# Substitutions in a minibinder against 4a-hydroxytetrahydrobiopterin dehydratase

The target was 4a-hydroxytetrahydrobiopterin dehydratase from Fibrobacter sp.

Target sequence: MDLKKMHCSPLSADAKPLNDNEENDLIKELKDWKLNREEVHKLTRTVKTETFPDAINLIGLLARVSQEEQHHPDLHLYYNKLVLDLYSHKAGGLTMNDFILAAKFGELIESVRH

Starting binder: GLEIELQLIFNAEEDIYEFEAYFSDEDDDELIESIRREFSPDADDDFEKILEEFLAEAEEIEEEFEE

Folding the sequences together gives this model.
Amino acid sequence: MDLKKMHCSPLSADAKPLNDNEENDLIKELKDWKLNREEVHKLTRTVKTETFPDAINLIGLLARVSQEEQHHPDLHLYYNKLVLDLYSHKAGGLTMNDFILAAKFGELIESVRH
Amino acid sequence: GLEIELQLIFNAEEDIYEFEAYFSDEDDDELIESIRREFSPDADDDFEKILEEFLAEAEEIEEEFEE
């Protein structure tokens, strides 16, 4: 399965989150994302850039992918430290869309870190 | 030094981005400036231009703080 080549799909009004076994299988396809189950289940990744403008540029690139896929992260930026949280608000947890978006974000992050 | 914090939260119920930025003195956590914007991804607003304006404002704040 190559998540980064897939595309997010609209959630139905009664969409349910993935179960824990599905999450466990899908997280194996991701690099540097953490599965957080303390409250709403979410994927979390922290990215540190060399400069503040680099972080802002990365946010712009991530936003374009988010708009293309019609699925969006929560972002928290502390100067050059960016924390990305992904989950599907309407489903109340993680869906396939979150894993797809995480994989696409991972490809972008790796492309700007060298 | 200057601390800069930014939150960009997508509100799926309202289909809007909520953008908040805070600039603080790192030594005493004193708030120097805060910026808040909301924008719709469905409007033809240029998300990148909003970020560019934020960066320009952040550079001005950094210059004033260092003086």
């Amino acid at each position: 399965m190559d998540l980064k080549k897939m595309h997010c799909s609209p959630l139905s009004a009664d969409a349910k989150p993935l179960n824990d076994n599905e999450e466990n299988d899908l997280i194996k396809e991701l690099k540097d994302w953490k599965l957080n189950r303390e409250e709403v289940h979410k994927l979390t990744r922290t990215v540190k850039t060399e400069t503040f403008p680099d972080a802002i540029n990365l946010i712009g690139l991530l936003a374009r992918v988010s708009q293309e896929e019609q699925h969006h992260p929560d972002l928290h930026l502390y100067y050059n430290k960016l924390v990305l949280d992904l989950y599907s608000h309407k489903a109340g947890g993680l869906t396939m869309n979150d894993f797809i978006l995480a994989a696409k974000f991972g490809e972008l992050i790796e492309s700007v870190r060298h | 030094g200057l601390e800069i914090e930014l939150q960009l939260i997508f509100n799926a119920e309202e289909d809007i981005y909520e953008f908040e930025a805070y600039f603080s003195d790192e030594d005493d956590d004193e708030l120097i400036e805060s910026i808040r914007r909301e924008f719709s991804p469905d409007a033809d607003d240029d998300f990148e231009k909003i970020l560019e304006e934020f960066l320009a404002e952040a550079e001005e704040i950094e210059e004033e703080f260092e003086e």

Every structure and effect described here came from computation, and none has been confirmed by experiment.

## Step 1: I4V and L55H

Here I4V with L55H lowered predicted binding relative to the starting design. Binder I4, in the first strand, had rested against target F52 and Y79 and shared a backbone hydrogen bond with Y79. Binder L55, in the helix, had touched target P53.

The variant could not be placed on the target with confidence. Valine is shorter than isoleucine and histidine more polar than leucine, so either may have weakened a nonpolar contact. The starting design remained the incumbent.

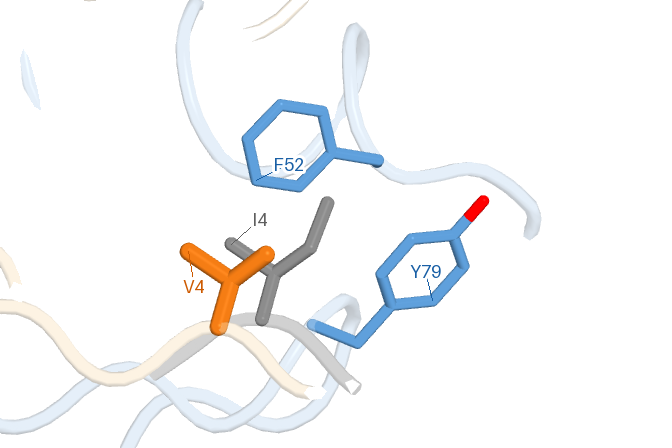
Binder I4V is shown near target F52 and Y79, with the old side chain gray, the new one orange and target residues blue. Each close-up shows one of several predicted models, with close polar atoms joined by dashes; the text goes by what most predictions agree on, which may be fewer bonds.

## Step 2: F47Y

Note on F47Y: predicted binding went up. In the binder's helix, F47 had contacted target A63. Tyrosine kept that contact and also reached Q67 and H72. A ring tipped with a hydroxyl plausibly suited this spot, where a small nonpolar residue lies beside polar ones.

The pose shifted too. Binder L55 gained target I59, and binder E62 settled against F52 and hydrogen-bonded to Y79. Meanwhile binder L51 left I59, and binder F54 left F52 and I56. The benefit may therefore have come partly from reseating the helix. This variant became the incumbent.

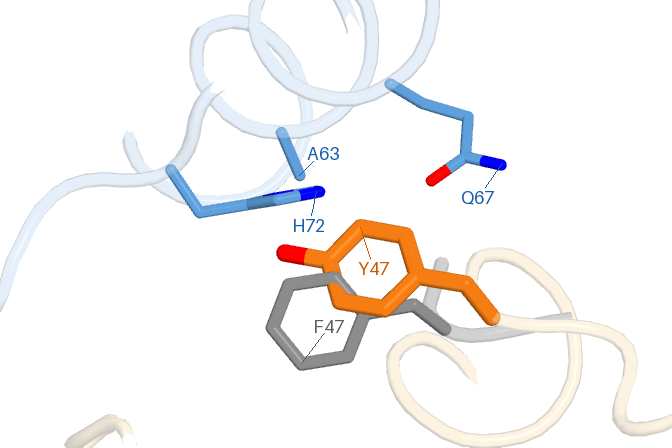
Binder F47Y is shown with target A63, Q67 and H72, the old binder laid onto the new pose.

## Step 3: L6H and Y17L

I'd call L6H with Y17L a heavy loser for predicted binding. Binder L6, in the first strand, had met target L77 through both its side chain and a backbone hydrogen bond. Binder Y17, in the second strand, had lain against target H72.

No reliable binding arrangement emerged. A polar ring at position 6 probably fitted poorly among nonpolar neighbors, although the loss of the tyrosine could also have mattered. Neither substitution was kept.

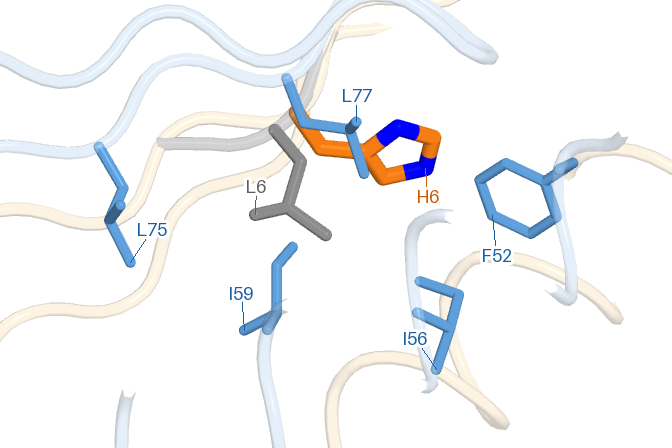
Binder L6H is shown with target F52, I56, I59, L75 and L77.

## Step 4: L6W

The binder with L6W was predicted to be a much weaker hit than the incumbent. Where leucine had fitted against target L77, tryptophan left the position of the whole binder uncertain.

Because this substitution came alone, it showed that a largely nonpolar side chain was not enough at position 6. The broad, rigid indole was probably too bulky for the space beside the paired strands. Leucine stayed.

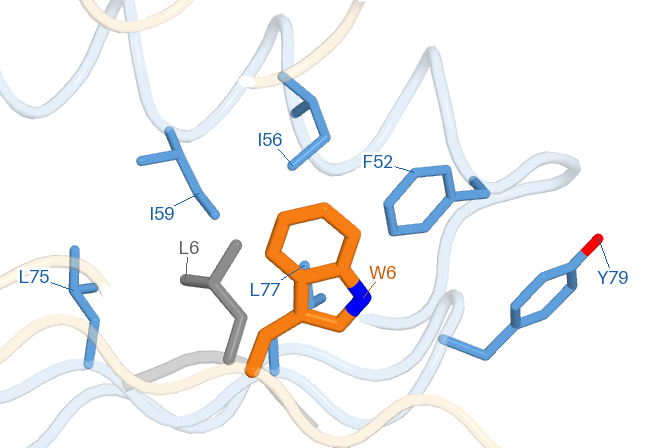
Binder L6W is shown among target F52, I56, I59, L75, L77 and Y79.

## Step 5: L6Q and E62R

Here L6Q with E62R sharply lowered predicted binding. The pair replaced the binder's leucine beside target L77 and the helix glutamate that had touched target F52 and hydrogen-bonded to Y79. Again the model gave no trustworthy complex.

Glutamine is close to leucine in size, but its amide needs hydrogen-bonding partners that nonpolar side chains cannot supply. Arginine reversed the charge at position 62. Either could have been responsible, and both were discarded.

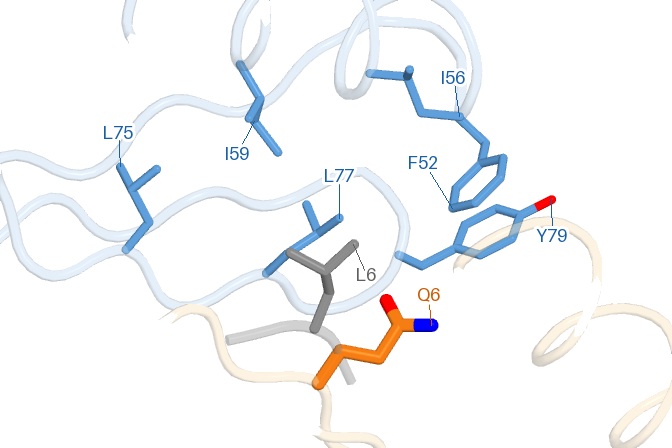
Binder L6Q is shown with target F52, I56, I59, L75, L77 and Y79.

## Step 6: L6I and E62F

Note on L6I with E62F: modelled binding went up. Binder I6 retained both the side-chain contact and the backbone hydrogen bond with target L77, and it added F52. Binder F62 gave up glutamate's hydrogen bond to target Y79 but lay against F52, P53 and Y79 together.

Isoleucine branches at its beta carbon, which favors strand geometry, while phenylalanine suits a patch of aromatic and proline rings. Both plausibly improved nonpolar packing around F52, though their shares could not be separated. The pair entered the incumbent.

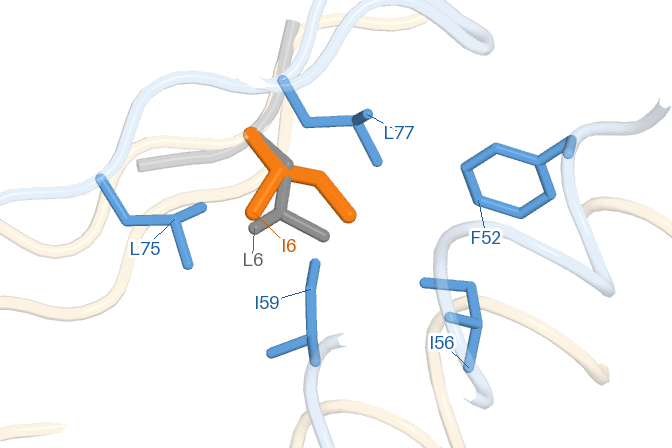
Binder L6I is shown with target F52, I56, I59, L75 and L77.

## Step 7: L8V and I9V

I'd call L8V with I9V a winner for predicted binding. In the binder's first strand, V8 preserved leucine's packing and backbone hydrogen bond with target L75. I9 had rested on target H76, whereas V9 only grazed D74, L75 and H76.

The new contacts appeared in the helix: binder D45 and Y47 made backbone hydrogen bonds to target Q67, and binder E48 reached A63. Smaller strand side chains may have let the helix settle closer, but the local contacts did not explain the gain. Both valines were carried forward.

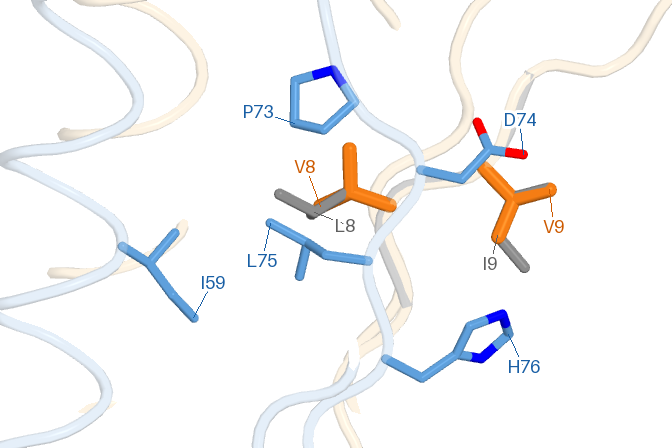
Binder L8V and I9V are shown with target I59, P73, D74, L75 and H76.

## Step 8: D44E and E59L

The binder with D44E and E59L was predicted to be a hit comparable to the incumbent. Neither aspartate nor glutamate at helix position 44 held a lasting contact with the target. Farther along the helix, E59 had skimmed target F52, P53 and I56, and L59 made firmer contact with P53.

However, binder D45 lost its hydrogen bond to target Q67, and binder E48 lost A63. These losses may have offset the added nonpolar contact. The incumbent was unchanged.

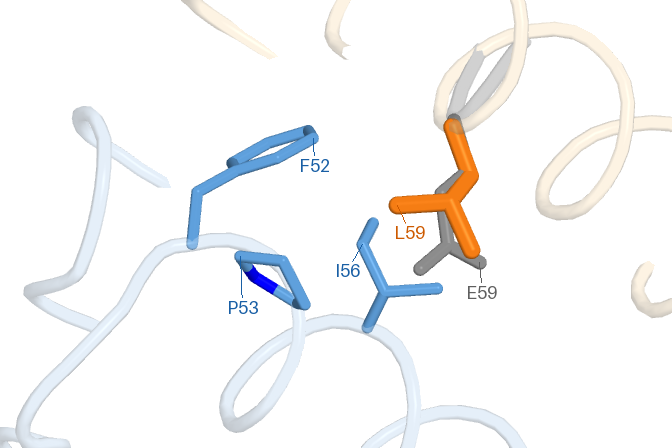
Binder E59L is shown near target F52, P53 and I56.

## Step 9: I6T and F39M

Here I6T with F39M greatly lowered computed binding. Binder T6 kept both interactions with target L77 but no longer reached F52. In the binder's third strand, F39 had lain against target H72, and methionine did not maintain that contact. Binder Y17 also lost its hydrogen bond to the H72 backbone, and binder Y47 left target S66.

Binder V9 and L51 picked up target D74 and I59, respectively, but this did not compensate. Threonine is beta-branched like isoleucine, yet smaller and polar, so it probably covered the nonpolar patch less well. The changes around H72 may have added to the cost. Both substitutions were dropped.

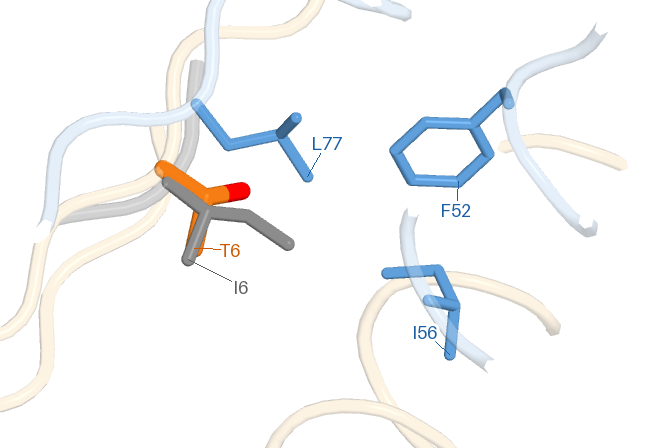
Binder I6T is shown with target F52, I56 and L77.

## Step 10: A58K

Note on A58K: predicted binding went down steeply. In the binder's helix, A58 had only brushed target F52, and lysine found no stable partner. Binder L51 gained target I59, but binder F39, D45 and Y47 lost their contacts with H72, Q67 and S66, respectively.

A long, charged side chain facing F52 may have disturbed how the helix sat. A residue with little contact of its own could thus still be costly to replace. Alanine was retained.

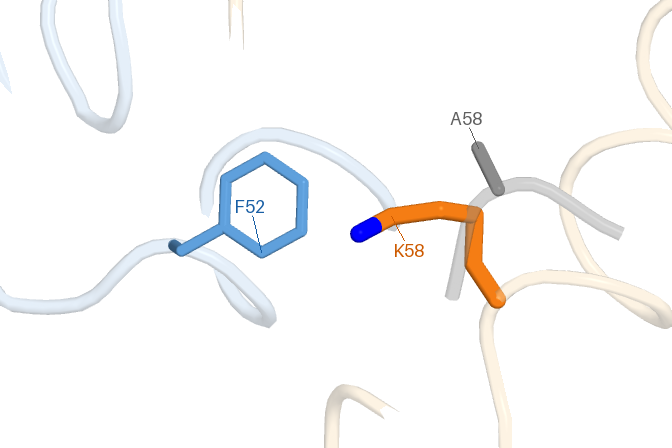
Binder A58K is shown beside target F52.

## Step 11: K49E

I'd call K49E neutral for predicted binding. Neither lysine nor glutamate at this position of the binder's helix engaged the target consistently. The side chain presumably faced solvent, where even a charge reversal mattered little. The incumbent kept K49.

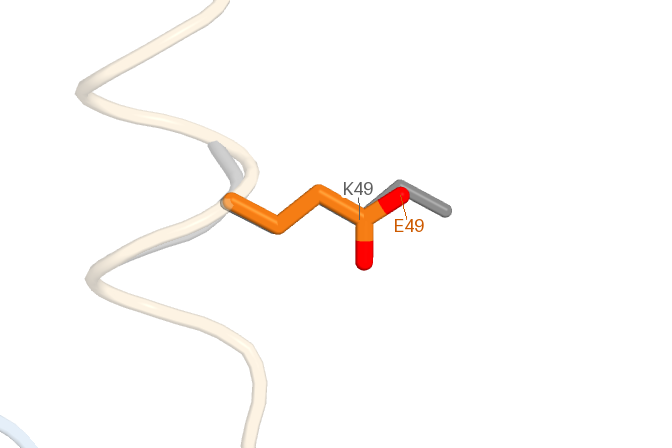
Binder K49E is shown, with no target residue close enough to be drawn.

## Step 12: I6W and Q7L

The binder with I6W and Q7L was predicted to be a far weaker hit than the incumbent. Binder W6 kept isoleucine's interactions with target F52 and L77 and extended to I56 and I59. Its strand neighbor L7 contacted target H76, just as glutamine had.

Binder L51 also gained target I59, but binder I4 lost its packing against Y79, D45 its hydrogen bond to Q67, and E48 its contact with A63. As in step 4, tryptophan may have been too large, touching more residues while straining the surrounding fit. A contribution from Q7L could not be excluded, and neither was kept.

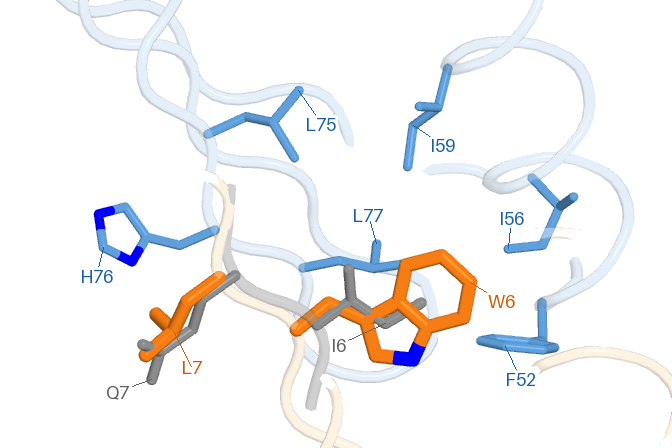
Binder I6W and Q7L are shown with target F52, I56, I59, L75, H76 and L77.

## Step 13: I6K

Here I6K drastically lowered expected binding. Binder I6 had sat against target F52 and L77, and with lysine the model could not settle on a dependable complex. Burying a charge among nonpolar side chains, with no partner to replace the surrounding water, was the likely penalty. Isoleucine stayed.

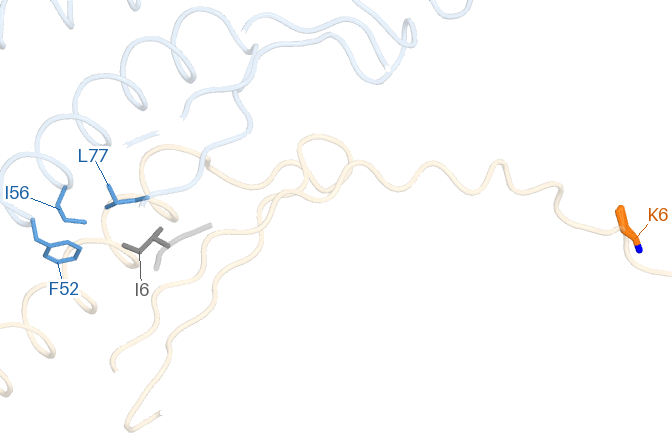
Binder I6K is shown with target F52, I56 and L77, the variant laid onto the earlier design's pose.

## Step 14: D44E

Note on D44E: predicted binding went up. Binder D44 had lacked any lasting target contact. E44 lay against target H72, hydrogen-bonded to it, and made a backbone hydrogen bond to Q67. The extra methylene plausibly brought the carboxylate within reach of the histidine.

Binder Y17 and F39 gave up their contacts with H72, while binder V9 gained target D74. In step 8, alongside E59L, the same glutamate had made no such bonds and brought no net gain, so its benefit appeared to depend on context. This variant became the incumbent.

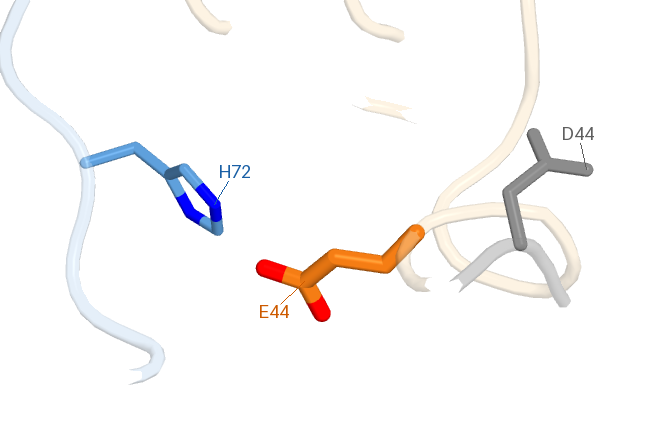
Binder D44E is shown with target H72.

## Step 15: V9P and E48L

I'd call V9P with E48L a loser for modelled binding. Binder V9 had rested on target D74, which proline scarcely reached. In the helix, L48 kept glutamate's contacts with target R64 and Q67, including the backbone hydrogen bond, and added A63.

Binder F10 lost its backbone hydrogen bond to D74, and binder E44 left H72. Binder Y17 returned to H72 and hydrogen-bonded to target H89. Proline has a constrained backbone and no amide hydrogen, so it may have distorted the end of the paired strand. Removing an acid beside R64 may also have hurt. The pair was discarded.

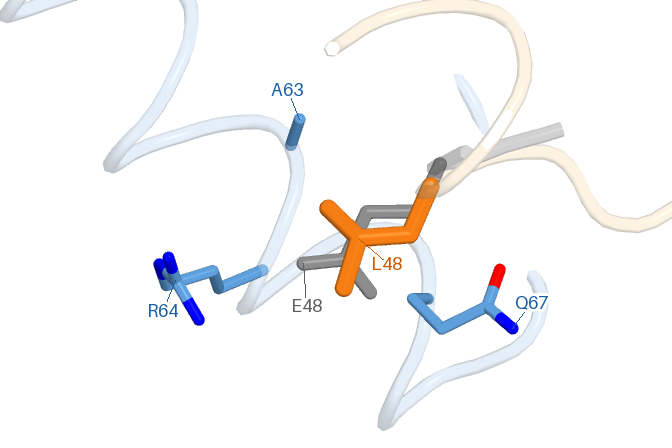
Binder E48L is shown with target A63, R64 and Q67.

## Step 16: Y17D and E44D

The binder with Y17D and E44D was predicted to be a much weaker hit than the incumbent. Binder Y17 had only lightly touched target H72, and D17 held no contact. Shortening binder E44 to aspartate removed its interactions with H72 and Q67. Binder V9 also left target D74, F10 left H89, and E48 lost its backbone hydrogen bond to Q67.

The reversion undid the substitution favored in step 14. Aspartate is also a poor strand former and may have unsettled the binder's sheet at position 17. Neither substitution was kept.

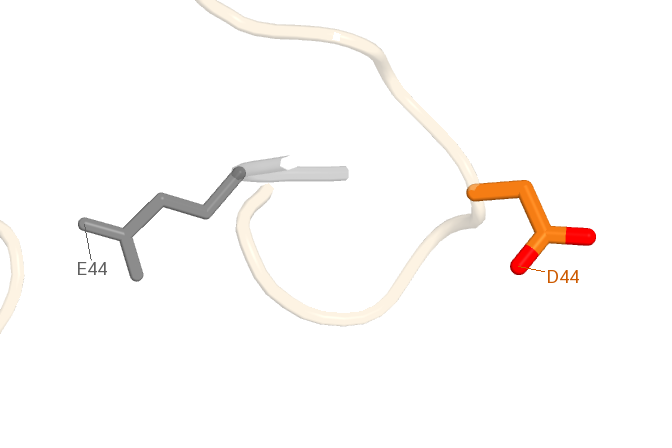
Binder E44D is shown with the old binder laid onto the new pose and no target residue close enough to be drawn.

## The final design

The best design overall was the incumbent from step 14, carrying L6I, L8V, I9V, D44E, F47Y and E62F. Its interface was modelled with confidence, and its predicted binding was far better than that of the starting design.

Final binder: GLEIEIQVVFNAEEDIYEFEAYFSDEDDDELIESIRREFSPDAEDDYEKILEEFLAEAEEIFEEFEE

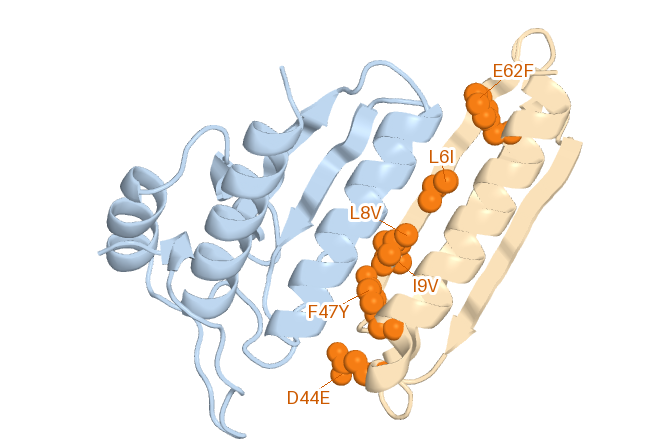
The whole final complex is shown with the target pale blue, the binder pale orange and the side chains that differ from the start as orange spheres.

## What this target wanted from a binder

The predictions favored a binder strand paired with the target's strand, with backbone hydrogen bonds from binder I4, I6, V8 and F10 to target Y79, L77, L75 and D74, respectively. Compact aliphatic side chains suited positions 4, 6 and 8. Position 6, facing target F52 and L77, appeared especially selective: isoleucine and leucine were accommodated, while every variant with a bulky, polar or charged residue there fared far worse.

Along the binder's helix, the predictions favored nonpolar residues against the target's nonpolar surface: L51 at A63, L55 at I56 and I59, and F62 at F52, P53 and Y79. Near the more polar target residues R64, Q67 and H72, they favored tyrosine at 47 and the reach of glutamate at 44, with glutamate retained at 48.

They argued against replacing the small A58 with lysine and, less certainly because these substitutions came in pairs, against proline at 9 or giving up the aromatic residues at 17 and 39. Throughout, an added contact counted for little when the fit elsewhere suffered.